# Design review: a nanobody against a CoA-binding protein from Flavobacteriaceae

The target is a CoA-binding protein from Flavobacteriaceae, and the sequence shown may be only one domain of it. Both chains are numbered sequentially.

Target sequence: MCKTLVFGASLKSNRYSNLAVNRLVENGFETQAFGIKPGTISTIKVTENLGEIANIDIVTLYMRSELQKKYYKEIVGLQPQTVIFNPGTENVEFYDILRENNIEVLVACTLVLLSTRQYGCK

Starting nanobody sequence: QVQLVESGGGSAQPGGSLRLSCAVSGSISSINALGWFRQAPGKQRELVARIWVEEGIINYADSVKGRFTISRDNGWNTVYLQSNSLKPEDSAVYYCNVILDLGGSPRVLAYWGQGTQVTVSS

Every structure and binding effect described here is a computer prediction; none has been measured in a laboratory.

## I57L + I99Y

This variant is much less likely to bind than the starting design, by the model. In the start, I57 in CDR2 rests against target G51, and I99 in CDR3 sits against target V76 and G77. The model finds no reliable placement for the variant, so its new contacts cannot be read. Tyrosine is bulkier and more polar than isoleucine and may suit the V76 and G77 surface poorly, but the two mutations are not separated. The starting design remains the current lead.

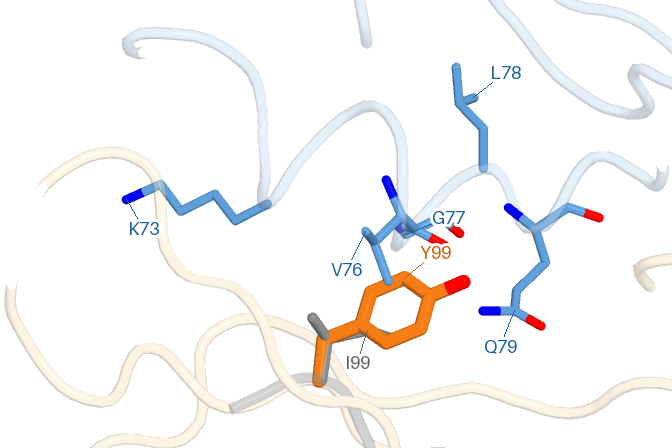
I99Y laid onto the earlier design's pose, with the old side chain in gray, the new one in orange, and target K73, V76, G77, L78 and Q79 in blue. The close-ups each come from a single predicted structure, whose polar contacts are dashed; the discussion ignores those that don't recur across predictions.

## R50K + S105H

The calculation strongly disfavors this pair. In the lead, the R50 side chain in CDR2 hydrogen-bonds to the backbone of target I53 and G77 and lies against L78, while S105 in CDR3 has no steady target contact. Again no trustworthy pose emerges. Lysine keeps the positive charge but has fewer hydrogen-bonding groups than arginine, which may be why it cannot stand in for R50, although S105H could also contribute. The lead does not change.

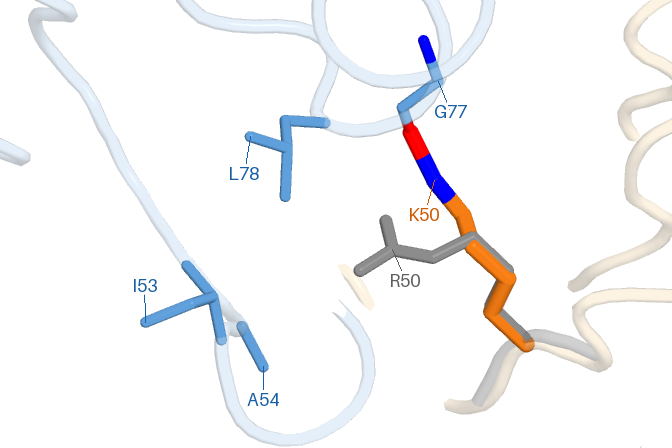
R50K, with target I53, A54, G77 and L78.

## V108A

Computed binding goes down with this single mutation. V108 in CDR3 touches target Y72, K73 and V76, and its own backbone hydrogen-bonds to N101. A108 keeps the backbone bond and the contact with K73 but loses Y72 and V76. The likely reason is size: alanine offers less nonpolar surface. V108 stays in the lead.

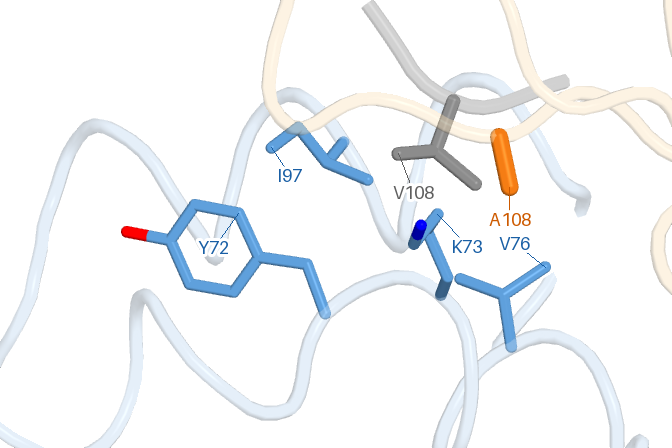
V108A, with target Y72, K73, V76 and I97.

## N32D + L109E

This variant is predicted to bind far more weakly than the current lead. N32 in CDR1 lies against target K73, and L109 in CDR3 lies against target E100. With both mutations, the model gives no dependable pose. E109 would bring a negative charge towards the negative E100, a plausible source of repulsion. D32 should in principle suit the positive K73, so charge at that position does not explain the drop. Neither mutation is carried forward.

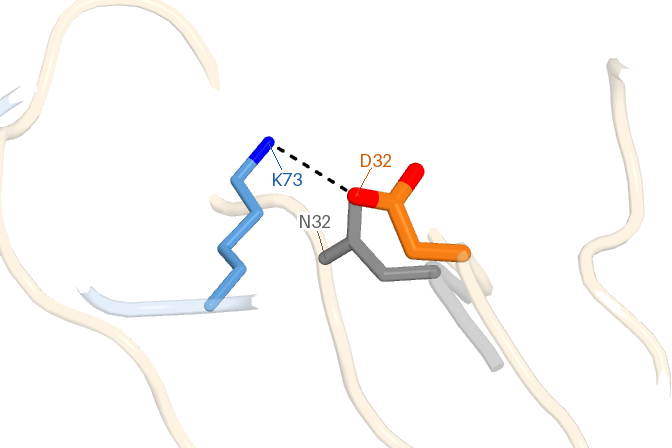
N32D, with target K73.

## I57L + D101H

The pair is predicted to be deleterious. L57 still rests against target G51, as I57 does. D101 in CDR3 has only a marginal contact with target K73 in the lead, and H101 has no steady one. Elsewhere the variant gains contacts: W52 reaches K73, E55 forms a salt bridge with K73, and R107 forms one with E100. These gains do not explain the poorer result. Losing the negative charge of D101 near K73 may matter, but the mutations are not tested apart. The lead stands.

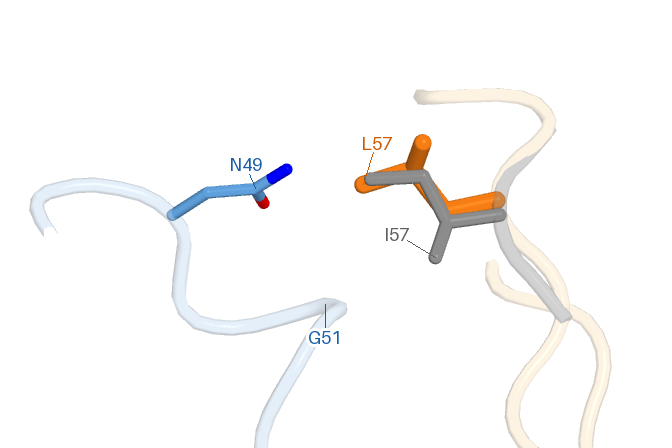
I57L, with target N49 and G51.

## A33V

This mutation is predicted to be neutral. A33 in CDR1 has no steady target contact, and V33 makes only slight ones with target K73 and G77. W52 also comes to rest against L78, and R107 pairs with E100. The added methyl groups are probably too peripheral to change much. With no clear advantage, V33 is not carried forward.

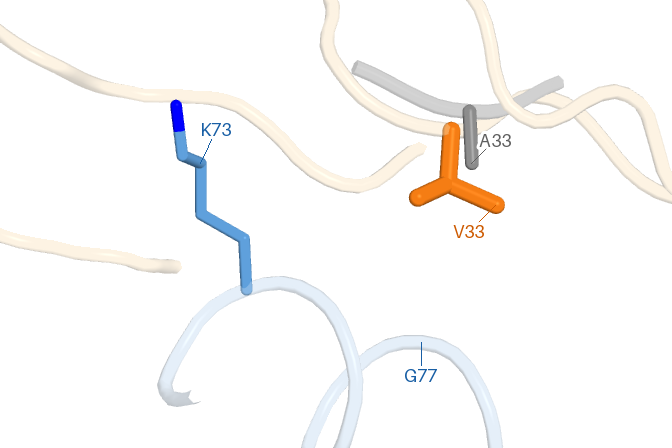
A33V, with target K73 and G77.

## P106G

Computed binding stays about the same here as well. P106 in CDR3 touches target Y72 and E93, whereas G106, having no side chain, makes no steady contact. The proline contacts therefore seem to contribute little in this background. The lead keeps P106.

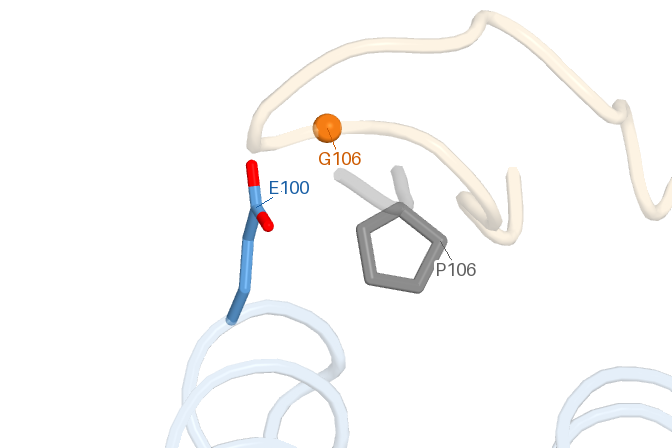
P106G, with the old binder laid onto the new pose and target E100 shown.

## N32H

This variant is more likely to bind, by the model, and becomes the current lead. Where N32 meets only target K73, H32 meets both K73 and E74. Around it, L47 gains contact with N55, W52 with L78, and the N59 side chain hydrogen-bonds to the backbone of L50. Histidine's larger, aromatic side chain probably covers this patch better than asparagine does.

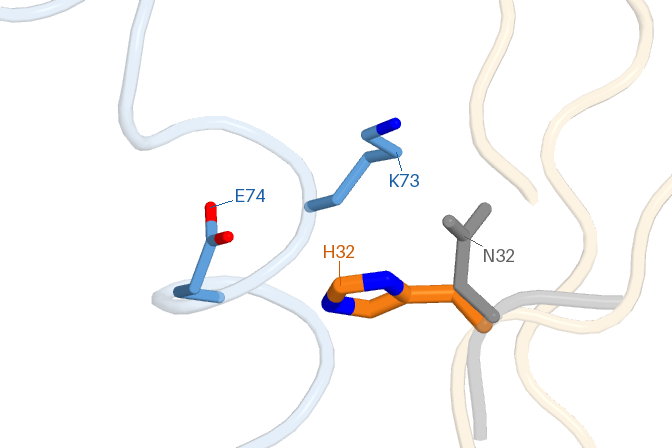
N32H, with target K73 and E74.

## R50W

A large loss is predicted for this single mutation. R50 still bonds to the backbone of target I53 and G77 and lies against L78. Once it is replaced, the model no longer settles on a believable pose. Tryptophan brings bulk but not arginine's charge or its capacity for several hydrogen bonds, which probably explains the loss. R50 stays.

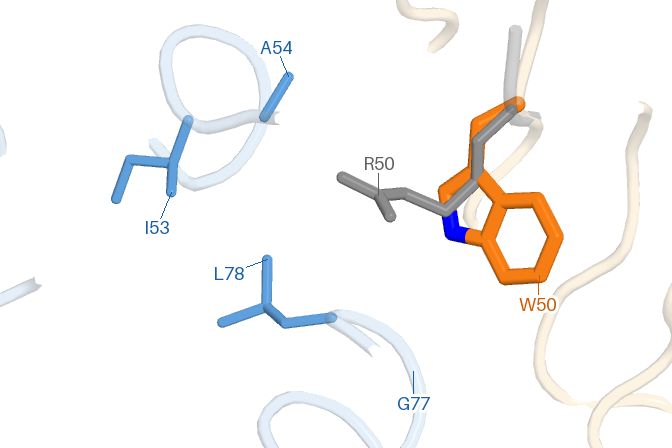
R50W, with target I53, A54, G77 and L78.

## H32Y + L109K

The calculation favors this pair, which becomes the current lead. Y32 keeps the contacts with target K73 and E74 and adds a hydrogen bond to E74. L109 merely rests against target E100, while the K109 side chain hydrogen-bonds to the E100 backbone. W112 also gains a hydrogen bond to Q79, and N59 loses one to the I53 backbone. A positive lysine plausibly suits the acidic E100 better than leucine does, but how the benefit divides between the two mutations is unknown.

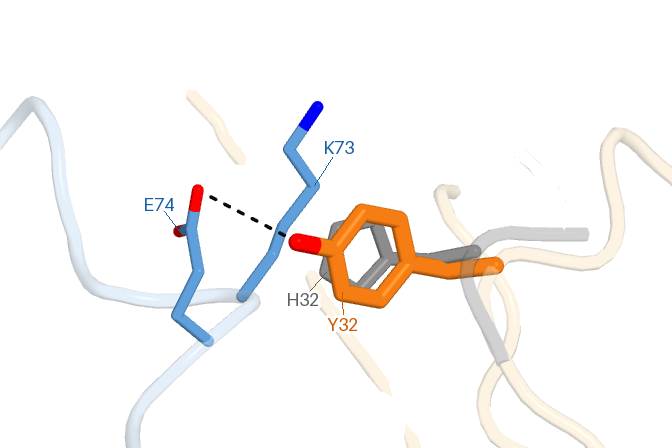
H32Y, with target K73 and E74.

## A33V + E55K + V108F

This triple variant is predicted to bind more tightly and becomes the current lead. F108 touches target Y72, K73, V76 and I97, a wider set than V108 reaches, and keeps the backbone hydrogen bond to N101. E55 sits near the like-charged E74, whereas K55 has no steady contact. V33 only grazes G77.

The surroundings shift too. Y32 now hydrogen-bonds to the K73 backbone and touches G77, giving up E74; P106 gains E100, and F37 loses Q79. The larger nonpolar surface of phenylalanine is a likely contributor, though the three mutations are not separated.

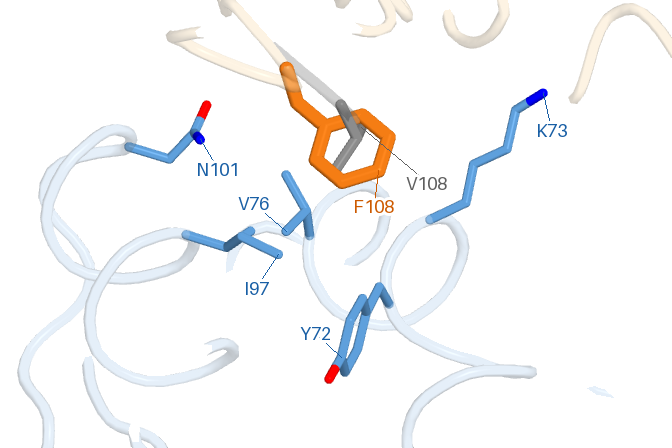
V108F, with target Y72, K73, V76, I97 and N101.

## Y32F + I57D + D101L

This combination is predicted to bind more weakly. F32 loses the hydrogen bond to the target K73 backbone and the contact with G77, though it touches K73 and E74. D57 still meets G51. L101 touches K73 but cannot form the salt bridge that D101 makes there, and the E54 salt bridge to K73 disappears as well.

I99 also loses Q79 and P106 loses E100, while F37 gains Q79, L47 gains N55 and K109 bonds to the E100 backbone. Weaker charge pairing around K73 is a reasonable explanation, but no single mutation can be blamed. None is kept.

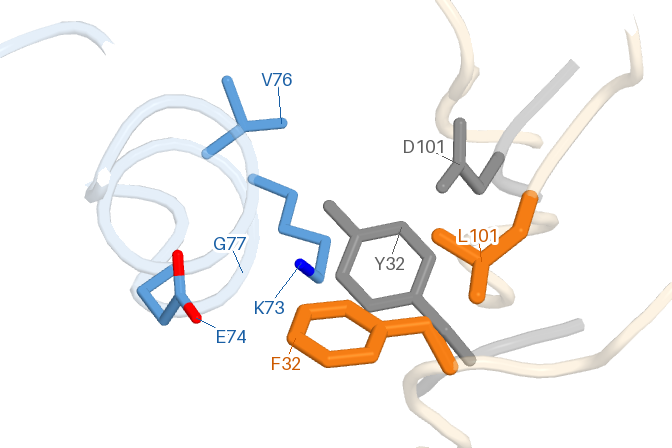
Y32F and D101L, with target K73, E74, V76 and G77.

## P106R

Computed binding falls with this mutation. P106 touches target E100 in the lead, while R106 lies against Y72 instead. Y32 loses its hydrogen bond to the K73 backbone and its contact with G77, and D101 no longer rests against K73. New contacts from F37 to Q79 and L47 to N55, plus a K109 bond to the E100 backbone, do not make up for this. A long, charged side chain here may disturb its neighbors. P106 remains.

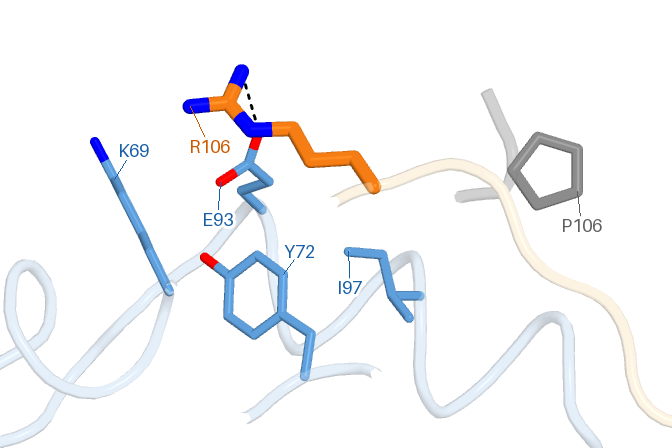
P106R, with the old binder laid onto the new pose and target K69, Y72, E93 and I97 shown.

## I57S + N59Q

This pair is predicted to be beneficial and becomes the current lead. S57 gives up the contact with target G51. Nearby in CDR2, the N59 side chain hydrogen-bonds to the G51 backbone; Q59 bonds to the backbones of both G51 and I53 and also touches A54. Q44 trades its hydrogen bond to Q81 for contact with C121, L47 gains N55, and R50 bonds to the G77 backbone rather than that of I53. Glutamine keeps asparagine's amide on a longer side chain, which may explain its wider reach, but the effect of S57 is not isolated.

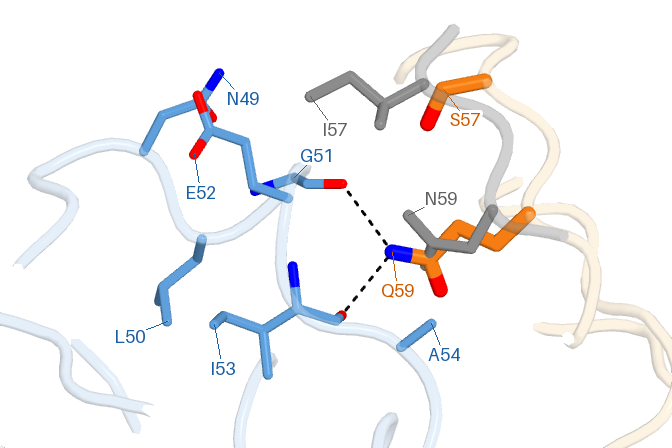
N59Q and I57S, with target N49, L50, G51, E52, I53 and A54.

## S105Y + K109R

The model rates this variant less likely to bind. Y105 makes only marginal contact with target K69 and Y72, in place of S105's slight contact with E100. K109 lies loosely near E100 and N101; R109 keeps the positive charge, and its backbone hydrogen-bonds to N101. Q44 regains its bond to Q81, and P106 gains Y72 and I97, but Y32 loses G77. The contacts do not clearly explain the result. The lead is unchanged.

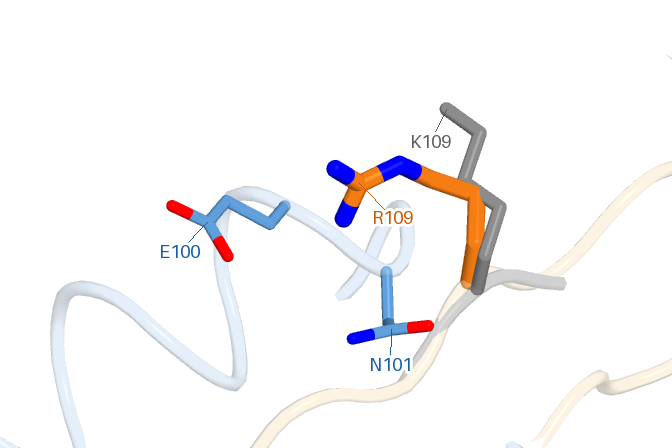
K109R, with target E100 and N101.

## Y32T + R107A

This variant is strongly disfavored by the calculation. Y32 hydrogen-bonds to the backbone of target K73 and G77 and rests against both. T32 keeps a hydrogen bond and contact with K73 but loses G77. R107 has slight contact with Y72 and E100, and A107 only with I97.

K109 gains a bond to the E100 backbone, while Q44 loses C121, L47 loses N55, and R50 loses a bond to the A54 backbone. Threonine is small and not aromatic, so it probably covers the K73 and G77 patch poorly; the share due to R107A is unknown. Y32 and R107 stay.

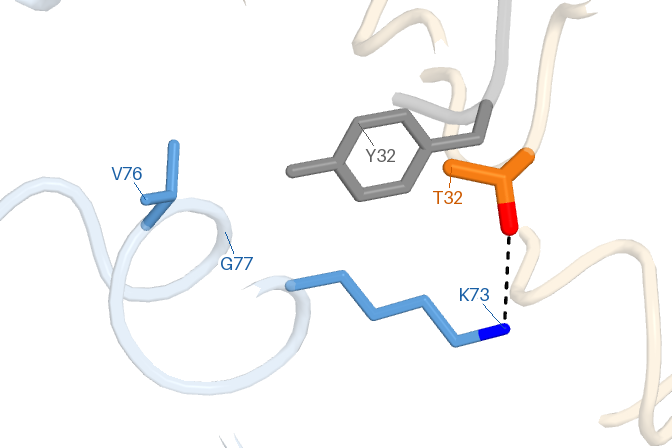
Y32T, with target K73, V76 and G77.

## Q59E + D101T

Here too the predicted loss is large. Q59 bonds to the backbone of target G51 and I53 and touches A54, while D101 forms a salt bridge with K73. The model offers no reliable pose for the variant. Threonine has no charge to pair with K73, a likely part of the problem, but the contribution of E59 cannot be separated. Both mutations are dropped.

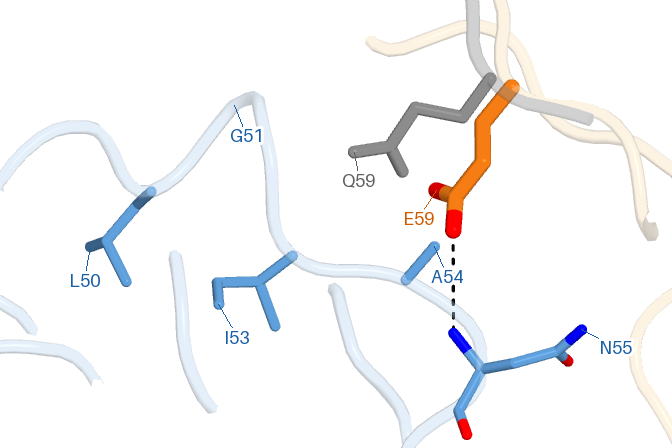
Q59E, with target L50, G51, I53, A54 and N55.

## The overall best design

The best design is the lead established by I57S + N59Q. It differs from the start by N32Y, A33V, E55K, I57S, N59Q, V108F and L109K, and is predicted to bind far more strongly, with a confidently modelled interface.

Final nanobody sequence: QVQLVESGGGSAQPGGSLRLSCAVSGSISSIYVLGWFRQAPGKQRELVARIWVEKGSIQYADSVKGRFTISRDNGWNTVYLQSNSLKPEDSAVYYCNVILDLGGSPRFKAYWGQGTQVTVSS

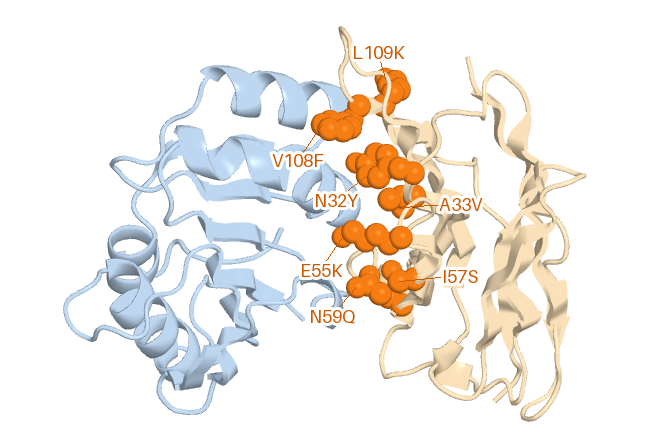
The whole final complex, with the target in pale blue, the binder in pale orange, and the side chains that differ from the start as orange spheres.

## What this target wants from a binder

The predictions favor a binder centered on target K73, V76 and G77, with support from the G51 to A54 loop and from E100 and N101.

Position 32 favors a larger aromatic side chain that can also hydrogen-bond. Histidine improves on asparagine by itself, and tyrosine improves further alongside L109K. Phenylalanine, threonine and aspartate all appear in losing combinations. Position 108 favors nonpolar bulk: alanine alone is worse, and phenylalanine belongs to a winning triple.

R50 looks hard to replace. Tryptophan alone is strongly disfavored, and lysine fails in a pair. At position 101 the predictions favor keeping aspartate near K73, since histidine, leucine and threonine all occur in losing variants, though never alone.

In the G51 to A54 region, glutamine at 59 is favored together with serine at 57, so contact between residue 57 and G51 seems dispensable. Near E100, lysine at 109 appears in a winning pair, while glutamate and arginine appear in losing ones; avoiding negative charge there is the safer reading. Position 106 tolerates glycine in the starting background, but arginine is disfavored in a later one. A33V is neutral alone, and the value of E55K remains unresolved.